# Nanobody mutations against a barstar domain-containing protein

An arginine on a strand of the target, a barstar (barnase inhibitor) domain-containing protein, meets the starting nanobody in two ways: it pairs backbone to backbone with the CDR2 loop, and it lies against an aromatic ring from that loop.

Target sequence: MINLAVRDDSGHAVARARAGVQWSAAFARLDPAEFPMLHALVPDGDAMFNGRQVPLLLAELDRLPAACEGDWVAEARELCDVVERGMHLYLWFLGD

Starting nanobody: EVQLVESGGGLVQPGRSLTLSCAASGFAFSGYVMGWYRQAPGKQRELVAAIFSTLYTDADSVKGRFTISRDNAKNSIYLQMNSLRPEDTALYYCAAASDFISPWQYWGQGTQVTVSS

Modelled complex:
Amino acid sequence: MINLAVRDDSGHAVARARAGVQWSAAFARLDPAEFPMLHALVPDGDAMFNGRQVPLLLAELDRLPAACEGDWVAEARELCDVVERGMHLYLWFLGD
Amino acid sequence: EVQLVESGGGLVQPGRSLTLSCAASGFAFSGYVMGWYRQAPGKQRELVAAIFSTLYTDADSVKGRFTISRDNAKNSIYLQMNSLRPEDTALYYCAAASDFISPWQYWGQGTQVTVSS
Repeated sequence: MINLAVRDDSGHAVARARAGVQWSAAFARLDPAEFPMLHALVPDGDAMFNGRQVPLLLAELDRLPAACEGDWVAEARELCDVVERGMHLYLWFLGD
Repeated sequence: EVQLVESGGGLVQPGRSLTLSCAASGFAFSGYVMGWYRQAPGKQRELVAAIFSTLYTDADSVKGRFTISRDNAKNSIYLQMNSLRPEDTALYYCAAASDFISPWQYWGQGTQVTVSS
């Protein structure tokens, strides 16, 4: 499971999602040209996105195939809003 | 008038569970971050957990043992405290802030939790 959180520059978690990404082969089949950020998610690694990347990530979420959907998508949008409202905040996808 | 009223505190043995409740009034509840703080004698007040919508944060010292939840229909938050330890003994406060990065605007009077053999 890939967990989601917003962290500050010190690594302190400002907000966390309850739902995680249930990583599956459907994520590996995402077209990298359409999903440059979400295609790169891995179950055993971390990914971080800054405030400039958030609008692009939101666009990827809007076109996400049903096979990749889940309760995490709504919470990811809320976390993106936290990043956009603050300063020096980052959205983290935290693998095992 | 804003009010935050905590309840559910008490004396319990180590390893047992308690549920704290906080009933809120006087503000647009669903638009606020709600949280639980605690303060033990001689220690500084510390954040235990906070919640907005389904998003949350919690202290490392309670991670995996305490769960915060909210019910917007009842204007209430809850703290489920499992596997209680003597070091969880404290006065527990309900608090509200306009977002996760803003100062806490409203505070309750607190409910005492005592974990002792």

Every structure and binding outcome here is computed, and nothing is measured. Residues are numbered sequentially along each chain, without an antibody numbering scheme.

That arginine is Arg16, and its partner is binder Tyr56. Nearby, binder Leu55 rests against target Ala17 and the helix residues Glu75, Glu78 and Leu79, while Phe100 in CDR3 covers target Val14 and Ala15. Each round mutates the reference, the best nanobody so far.

1. The F52N/L55S/Y56D variant is predicted to bind better than the reference. Agree or disagree? Disagree; it ranks far worse. In the reference, binder Phe52 grazes target Glu78, Leu55 lies against the helix, and Tyr56 against target Arg16 and Arg18. With smaller, polar side chains at these CDR2 positions, no reliable binding pose emerges. Lost nonpolar packing is a plausible cause, though no single mutation can be blamed.

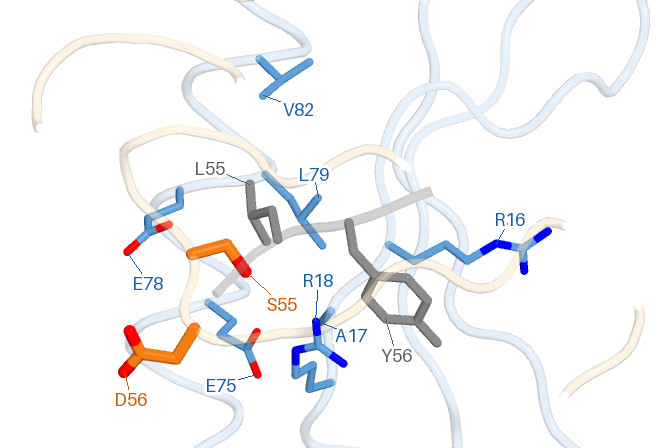
L55S and Y56D laid onto the earlier pose near target Arg16, Arg18, Glu75 and Leu79, with old side chains gray, new ones orange and target residues blue. Only one of the repeated predictions is pictured each time, with dashes for its possible hydrogen bonds; the description keeps to bonds found in a majority of the models.

2. Does F52V/S53T/T57V affect how the nanobody binds? It seems to: predicted binding weakens sharply. Beforehand, binder Ser53 hydrogen-bonds to target Glu78, Phe52 brushes the same glutamate, and Thr57 bonds to the backbone of target Ala13. The variant cannot be placed with confidence. All three new side chains branch next to the backbone and might distort CDR2, but their effects are not separated.

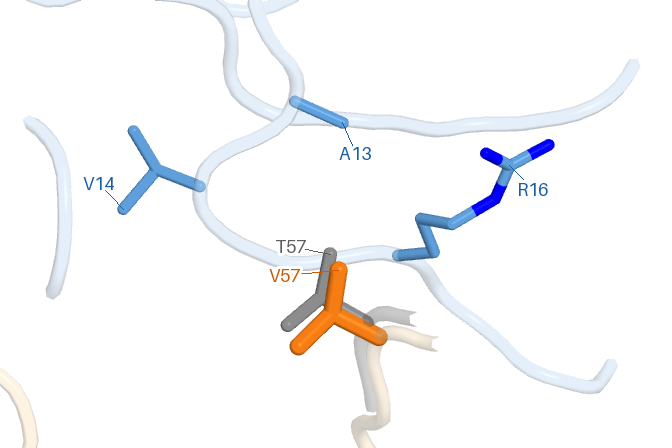
T57V beside target Ala13, Val14 and Arg16.

3. Is T54E/Y56W/D58Y beneficial, detrimental or neutral? Strongly detrimental, by prediction. In the reference, binder Thr54 hydrogen-bonds to target Glu75 and Arg18, Tyr56 lies along both arginines, and Asp58 just reaches target Arg16. No convincing complex is found afterward. A glutamate beside Glu75 could be repelled, although this round does not test that alone.

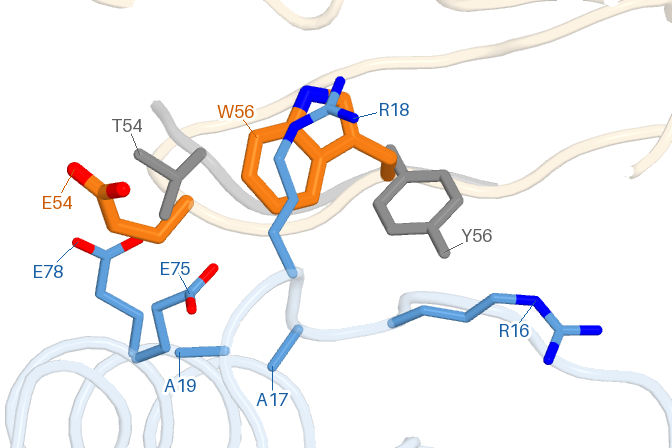
Y56W and T54E laid onto the earlier pose, near target Arg16, Arg18 and Glu75.

4. Y56Q should make a better binder than the reference. Agree or disagree? Disagree; predicted binding is far worse. Binder Tyr56 pairs with the backbone of target Arg16 and packs against Arg16 and Arg18, whereas the glutamine variant has no dependable pose. Glutamine could make the same backbone bond, so the missing ring is the likely problem.

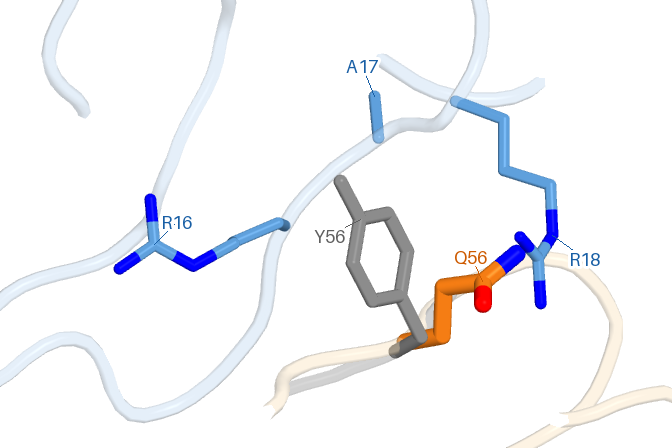
Y56Q overlaid on the earlier pose beside target Arg16, Ala17 and Arg18.

5. Does Y56W make a difference to binding? It seems to: predicted binding improves. Binder Trp56 keeps the backbone pairing with target Arg16 and the packing against both arginines, and binder Thr57 gains contact with target Val14. The broader ring probably offers more surface to arginine's long chain and flat, charged tip. Y56W is carried forward.

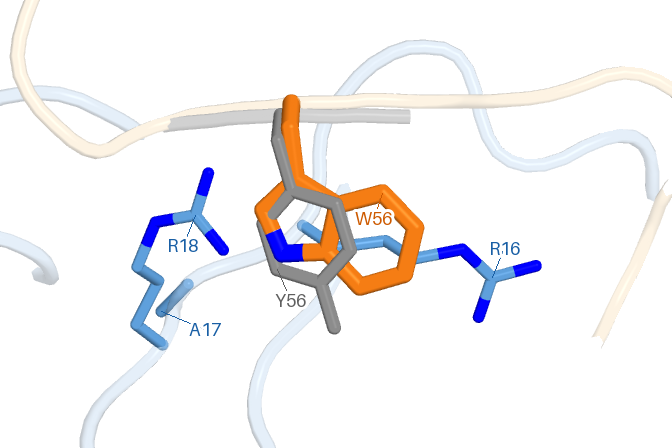
Y56W beside target Arg16, Ala17 and Arg18.

6. Which describes I51L: beneficial, detrimental or neutral? Neutral, in the prediction. Either side chain at this CDR2 position only skims target Arg18, so exchanging similar hydrophobic residues seems to matter little. The reference keeps Ile51.

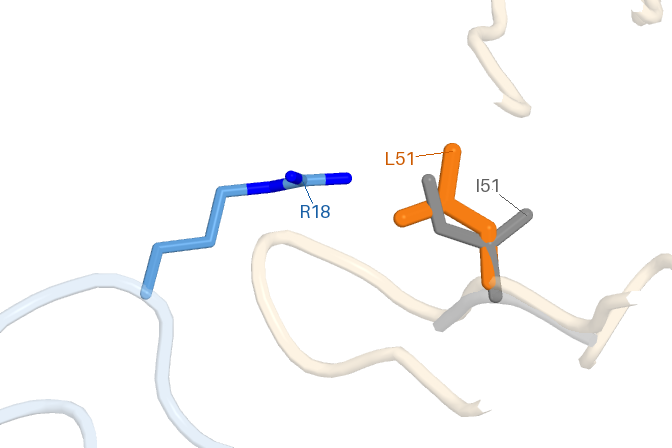
I51L near target Arg18.

7. The I101T variant is expected to bind better than the reference. Agree or disagree? Agree, its modelled binding is better. In CDR3, Ile101 leans on target Arg85, while Thr101 contacts target Leu89 instead. A smaller, more polar side chain may fit more easily near that charged residue, though the exchange of contacts does not clearly explain the gain. I101T joins the reference.

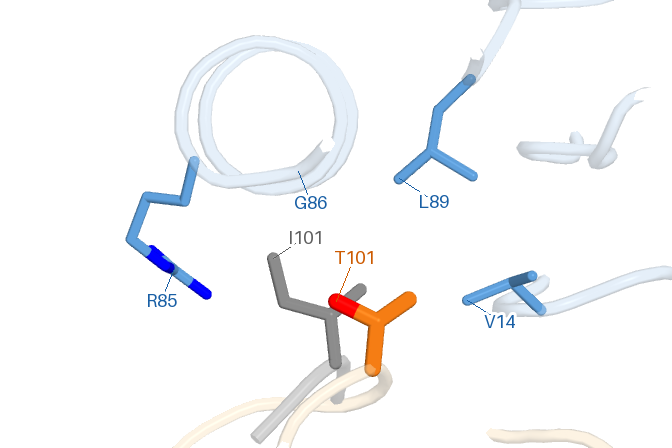
I101T among target Val14, Arg85, Gly86 and Leu89.

8. Does T54Y affect binding to the target? It seems to: computed binding weakens greatly. The binder's backbone hydrogen bond to target Arg18 survives, but Tyr54 merely rests against target Glu75, where Thr54 makes a hydrogen bond. Tyrosine also has a hydroxyl, but presumably holds it too far out to serve the same purpose.

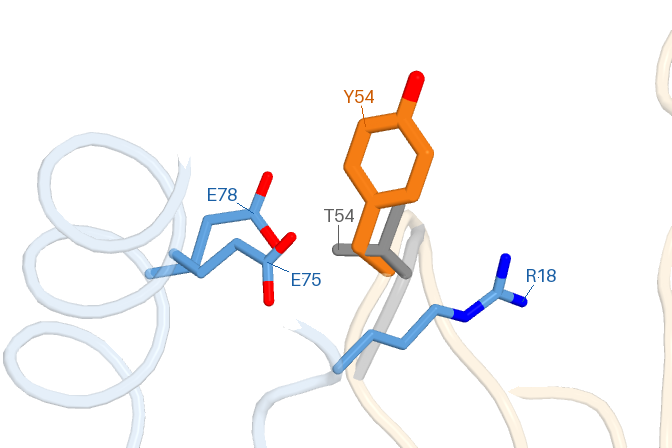
T54Y beside target Arg18, Glu75 and Glu78.

9. Is T57V/S98L/D99S beneficial, detrimental or neutral? Beneficial, by prediction. Binder Val57 gives up threonine's hydrogen bond to target Ala13 and packs against Ala13 and Val14, a nonpolar patch suited to valine. In CDR3, Ser98 has no lasting contact, whereas Leu98 hydrogen-bonds through its backbone to target Arg85. Ser99 only grazes that arginine, losing the salt bridge and packing of Asp99, and binder Leu55 loses contact with target Ala15. The gains apparently outweigh the losses, but no one mutation can take the credit. All three are carried forward.

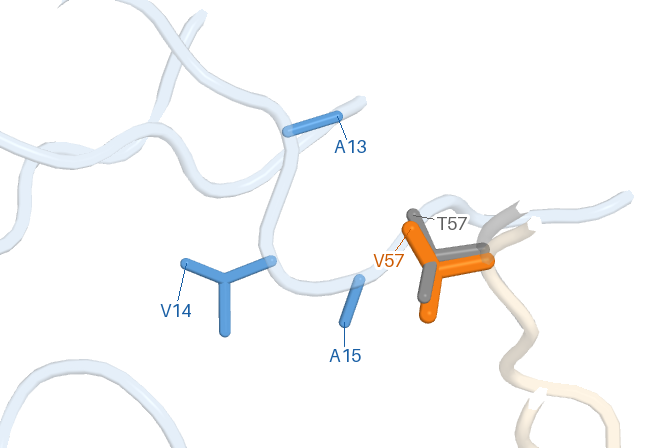
T57V beside target Ala13, Val14 and Ala15.

10. A28T should improve on the reference. Agree or disagree? Disagree; predicted binding is about equal. This CDR1 position makes no consistent target contact with either side chain. Binder Leu55 loses its packing against target Glu75, with no evident cost. Ala28 stays.

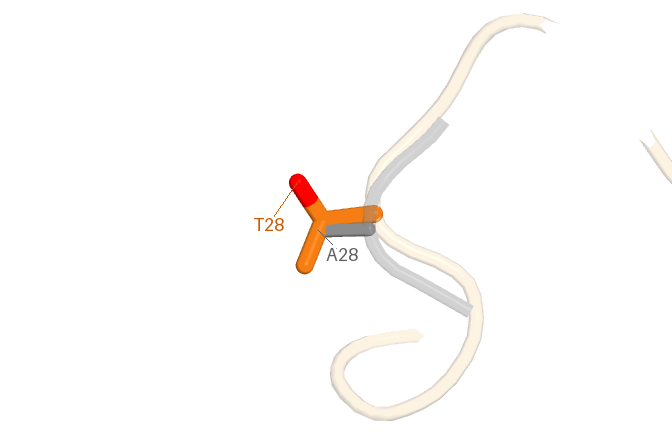
A28T, with no target residue close enough to draw.

11. Does F52H/S53Y/L55Y change how the nanobody binds? It seems to: modelled binding becomes much weaker. Binder Phe52, Ser53 and Leu55 all meet target Glu78 in the reference, through a light touch, a hydrogen bond and packing, respectively. The variant has no trustworthy pose. Two bulky tyrosines may crowd the helix, though the histidine could also contribute.

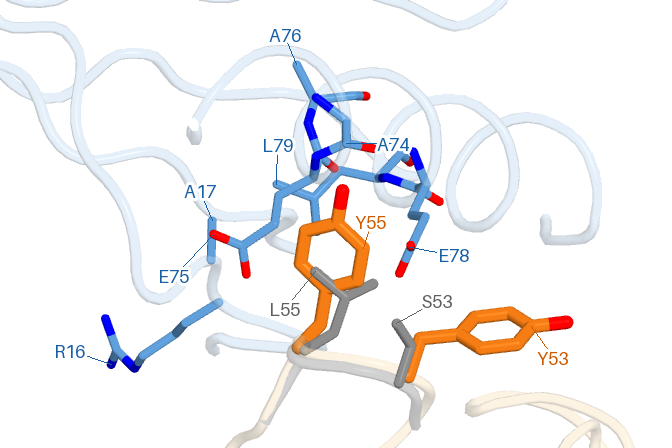
L55Y and S53Y laid onto the earlier pose, near target Ala17, Glu75, Glu78 and Leu79.

12. Would you call W56Q beneficial, detrimental or neutral? Strongly detrimental, in the prediction. Binder Trp56 lies against target Arg16 and Arg18, and with glutamine the nanobody again cannot be placed reliably. As in round 4, the ring appears to be needed, even after improvements elsewhere.

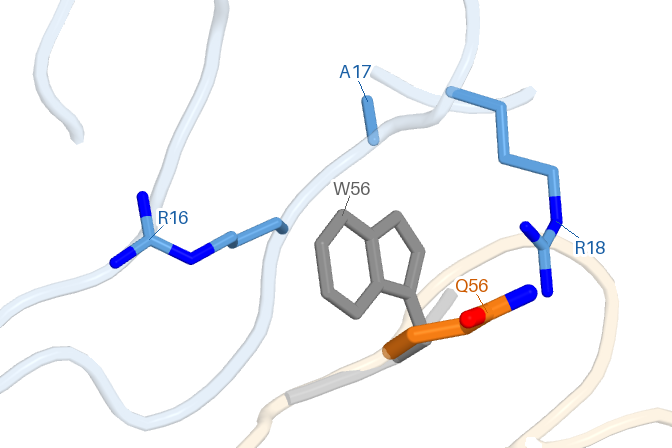
W56Q overlaid on the earlier pose beside target Arg16, Ala17 and Arg18.

13. The W104D variant is predicted to outdo the reference. Agree or disagree? Disagree; the two are about level. Neither tryptophan nor aspartate at this CDR3 position keeps contact with the target, which probably explains why so drastic a chemical change is tolerated. Trp104 is retained.

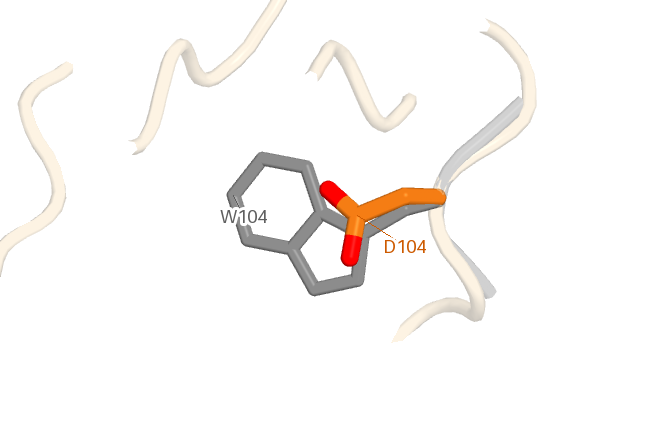
W104D, with no target residue within drawing range.

14. Does Q105L affect predicted binding? It doesn't appear to. Binder Gln105, also in CDR3, has no stable partner on the target, and the hydrophobic leucine finds none either. The reference is unchanged.

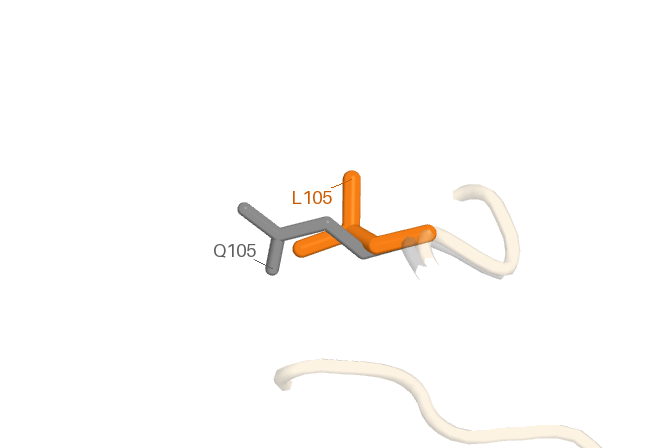
Q105L, with no target residue near enough to show.

15. Is T54H/L98Y/F100L beneficial, detrimental or neutral? Detrimental, by a wide computed margin. In the reference, binder Thr54 bonds to target Glu75 and Arg18, Leu98 bonds to target Arg85, and Phe100 covers target Val14, Ala15 and Val82. The variant yields no credible pose. Disturbing CDR2 and CDR3 together may remove too much support, but each mutation's share is unknown.

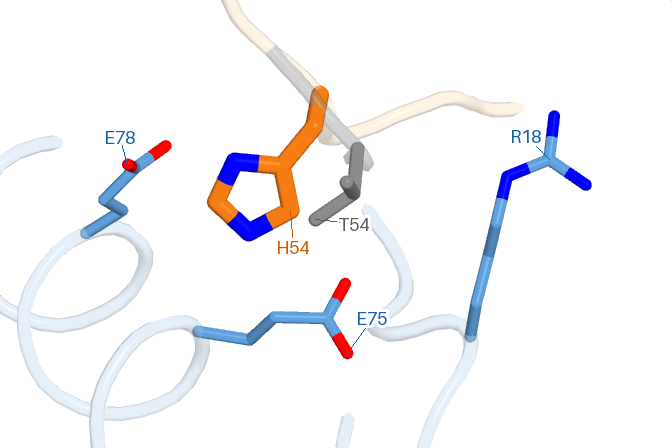
T54H beside target Arg18, Glu75 and Glu78.

16. F100M should give a better binder than the reference. Agree or disagree? Disagree; it is predicted to bind far worse. Binder Met100 still reaches target Val14 and Ala15 but loses Val82. Binder Leu98 also loses its bond to target Arg85, while framework Ile68 gains a backbone bond to target Arg18. The rigid phenyl ring probably spans strand and helix, steadying CDR3 in a way flexible methionine cannot.

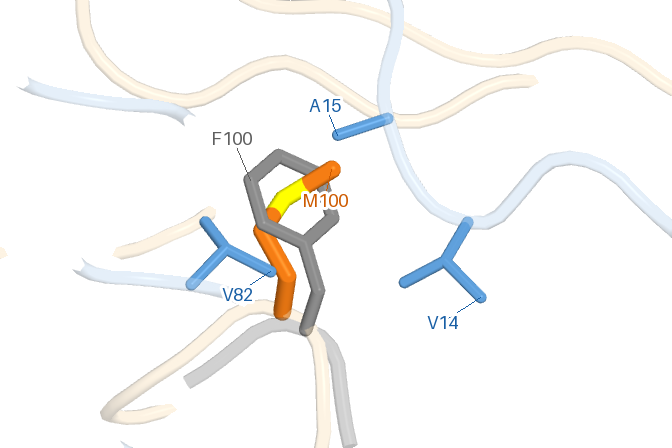
F100M against target Val14, Ala15 and Val82.

17. Does L55S alone affect binding? It seems to: predicted binding falls steeply. Binder Leu55 nestles among target Ala17, Glu75, Glu78 and Leu79, and the serine variant has no well-defined pose. Serine is probably too small and polar to fill that space. This mutation could be enough to account for round 1, without clearing the other two.

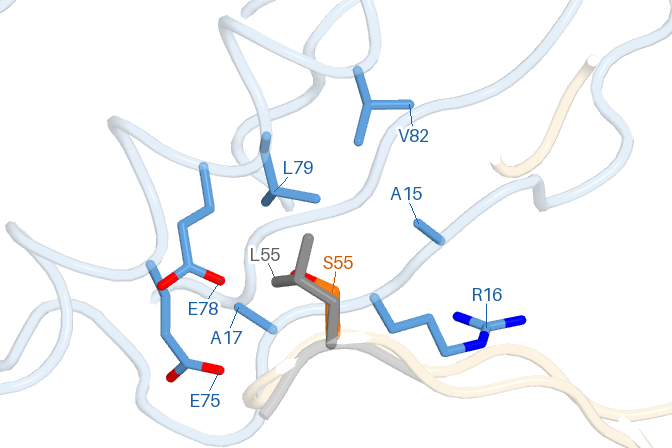
L55S laid onto the earlier pose among target Ala17, Glu75, Glu78 and Leu79.

18. Which describes L55Y: beneficial, detrimental or neutral? Strongly detrimental, by prediction. Binder Leu55 fits between target Ala17 and the helix, but with tyrosine the placement of the nanobody becomes uncertain. Taken with round 17, this suggests a recess that suits leucine's size and nonpolar character, with too little room for tyrosine.

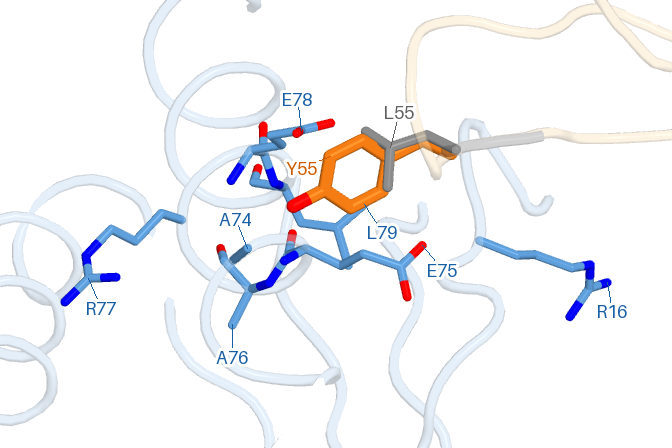
L55Y overlaid on the earlier pose near target Glu75, Glu78 and Leu79.

19. The F52P/W56Y/T101I variant is expected to beat the reference. Agree or disagree? Disagree; computed binding is far worse. In the reference, binder Phe52 brushes target Glu78, Trp56 lies against target Arg16 and Arg18, and Thr101 now only skims target Val14, Gly86 and Leu89. No reliable complex emerges for the variant. It reverses two earlier gains, and proline may also bend CDR2 out of shape, though that is not tested alone.

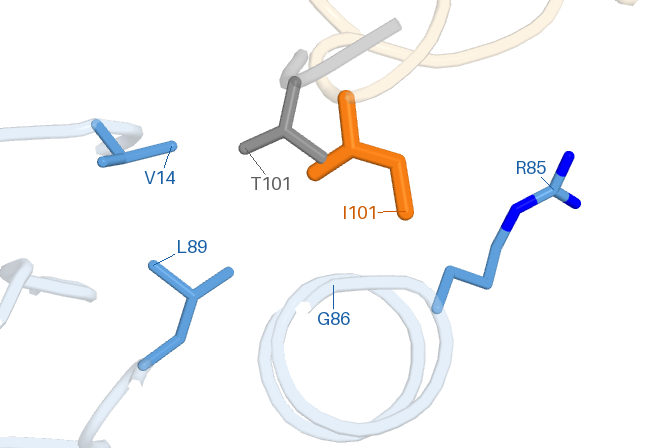
T101I laid onto the earlier pose near target Val14, Arg85, Gly86 and Leu89.

The best design overall is the reference from round 9, carrying Y56W/T57V/S98L/D99S/I101T. It is predicted to bind far better than the starting nanobody, and its interface is modelled with confidence.

Final nanobody: EVQLVESGGGLVQPGRSLTLSCAASGFAFSGYVMGWYRQAPGKQRELVAAIFSTLWVDADSVKGRFTISRDNAKNSIYLQMNSLRPEDTALYYCAAALSFTSPWQYWGQGTQVTVSS

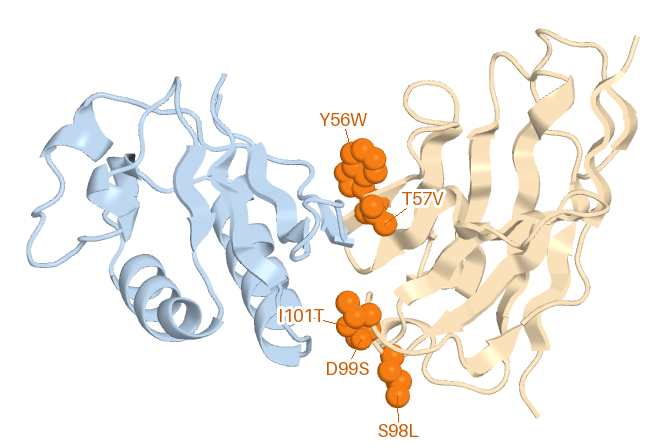
The final complex, with the target pale blue, the binder pale orange and side chains that differ from the start as orange spheres.

The predictions favor a binder anchored by CDR2. Position 56 calls for an aromatic ring against target Arg16 and Arg18, with tryptophan ahead of tyrosine. Position 55 suits leucine, between target Ala17 and the helix. Small hydroxyl side chains at 53 and 54 supply hydrogen bonds to target Glu78 and Glu75, although only position 54 is tested alone. In CDR3, the predictions favor Phe100 across target Val14, Ala15 and Val82, and threonine over isoleucine at 101. Val57, Leu98 and Ser99 are favored as a set, with nonpolar packing at target Ala13 and Val14 and a binder backbone bond to target Arg85.

The models argue against glutamine at binder position 56, serine or tyrosine at 55, tyrosine at 54 and methionine at 100. Every combination that replaces Phe52 also fares badly, though its own role is unresolved. The mutations tried at 28, 51, 104 and 105, which have little or no target contact, leave predicted binding about where it is.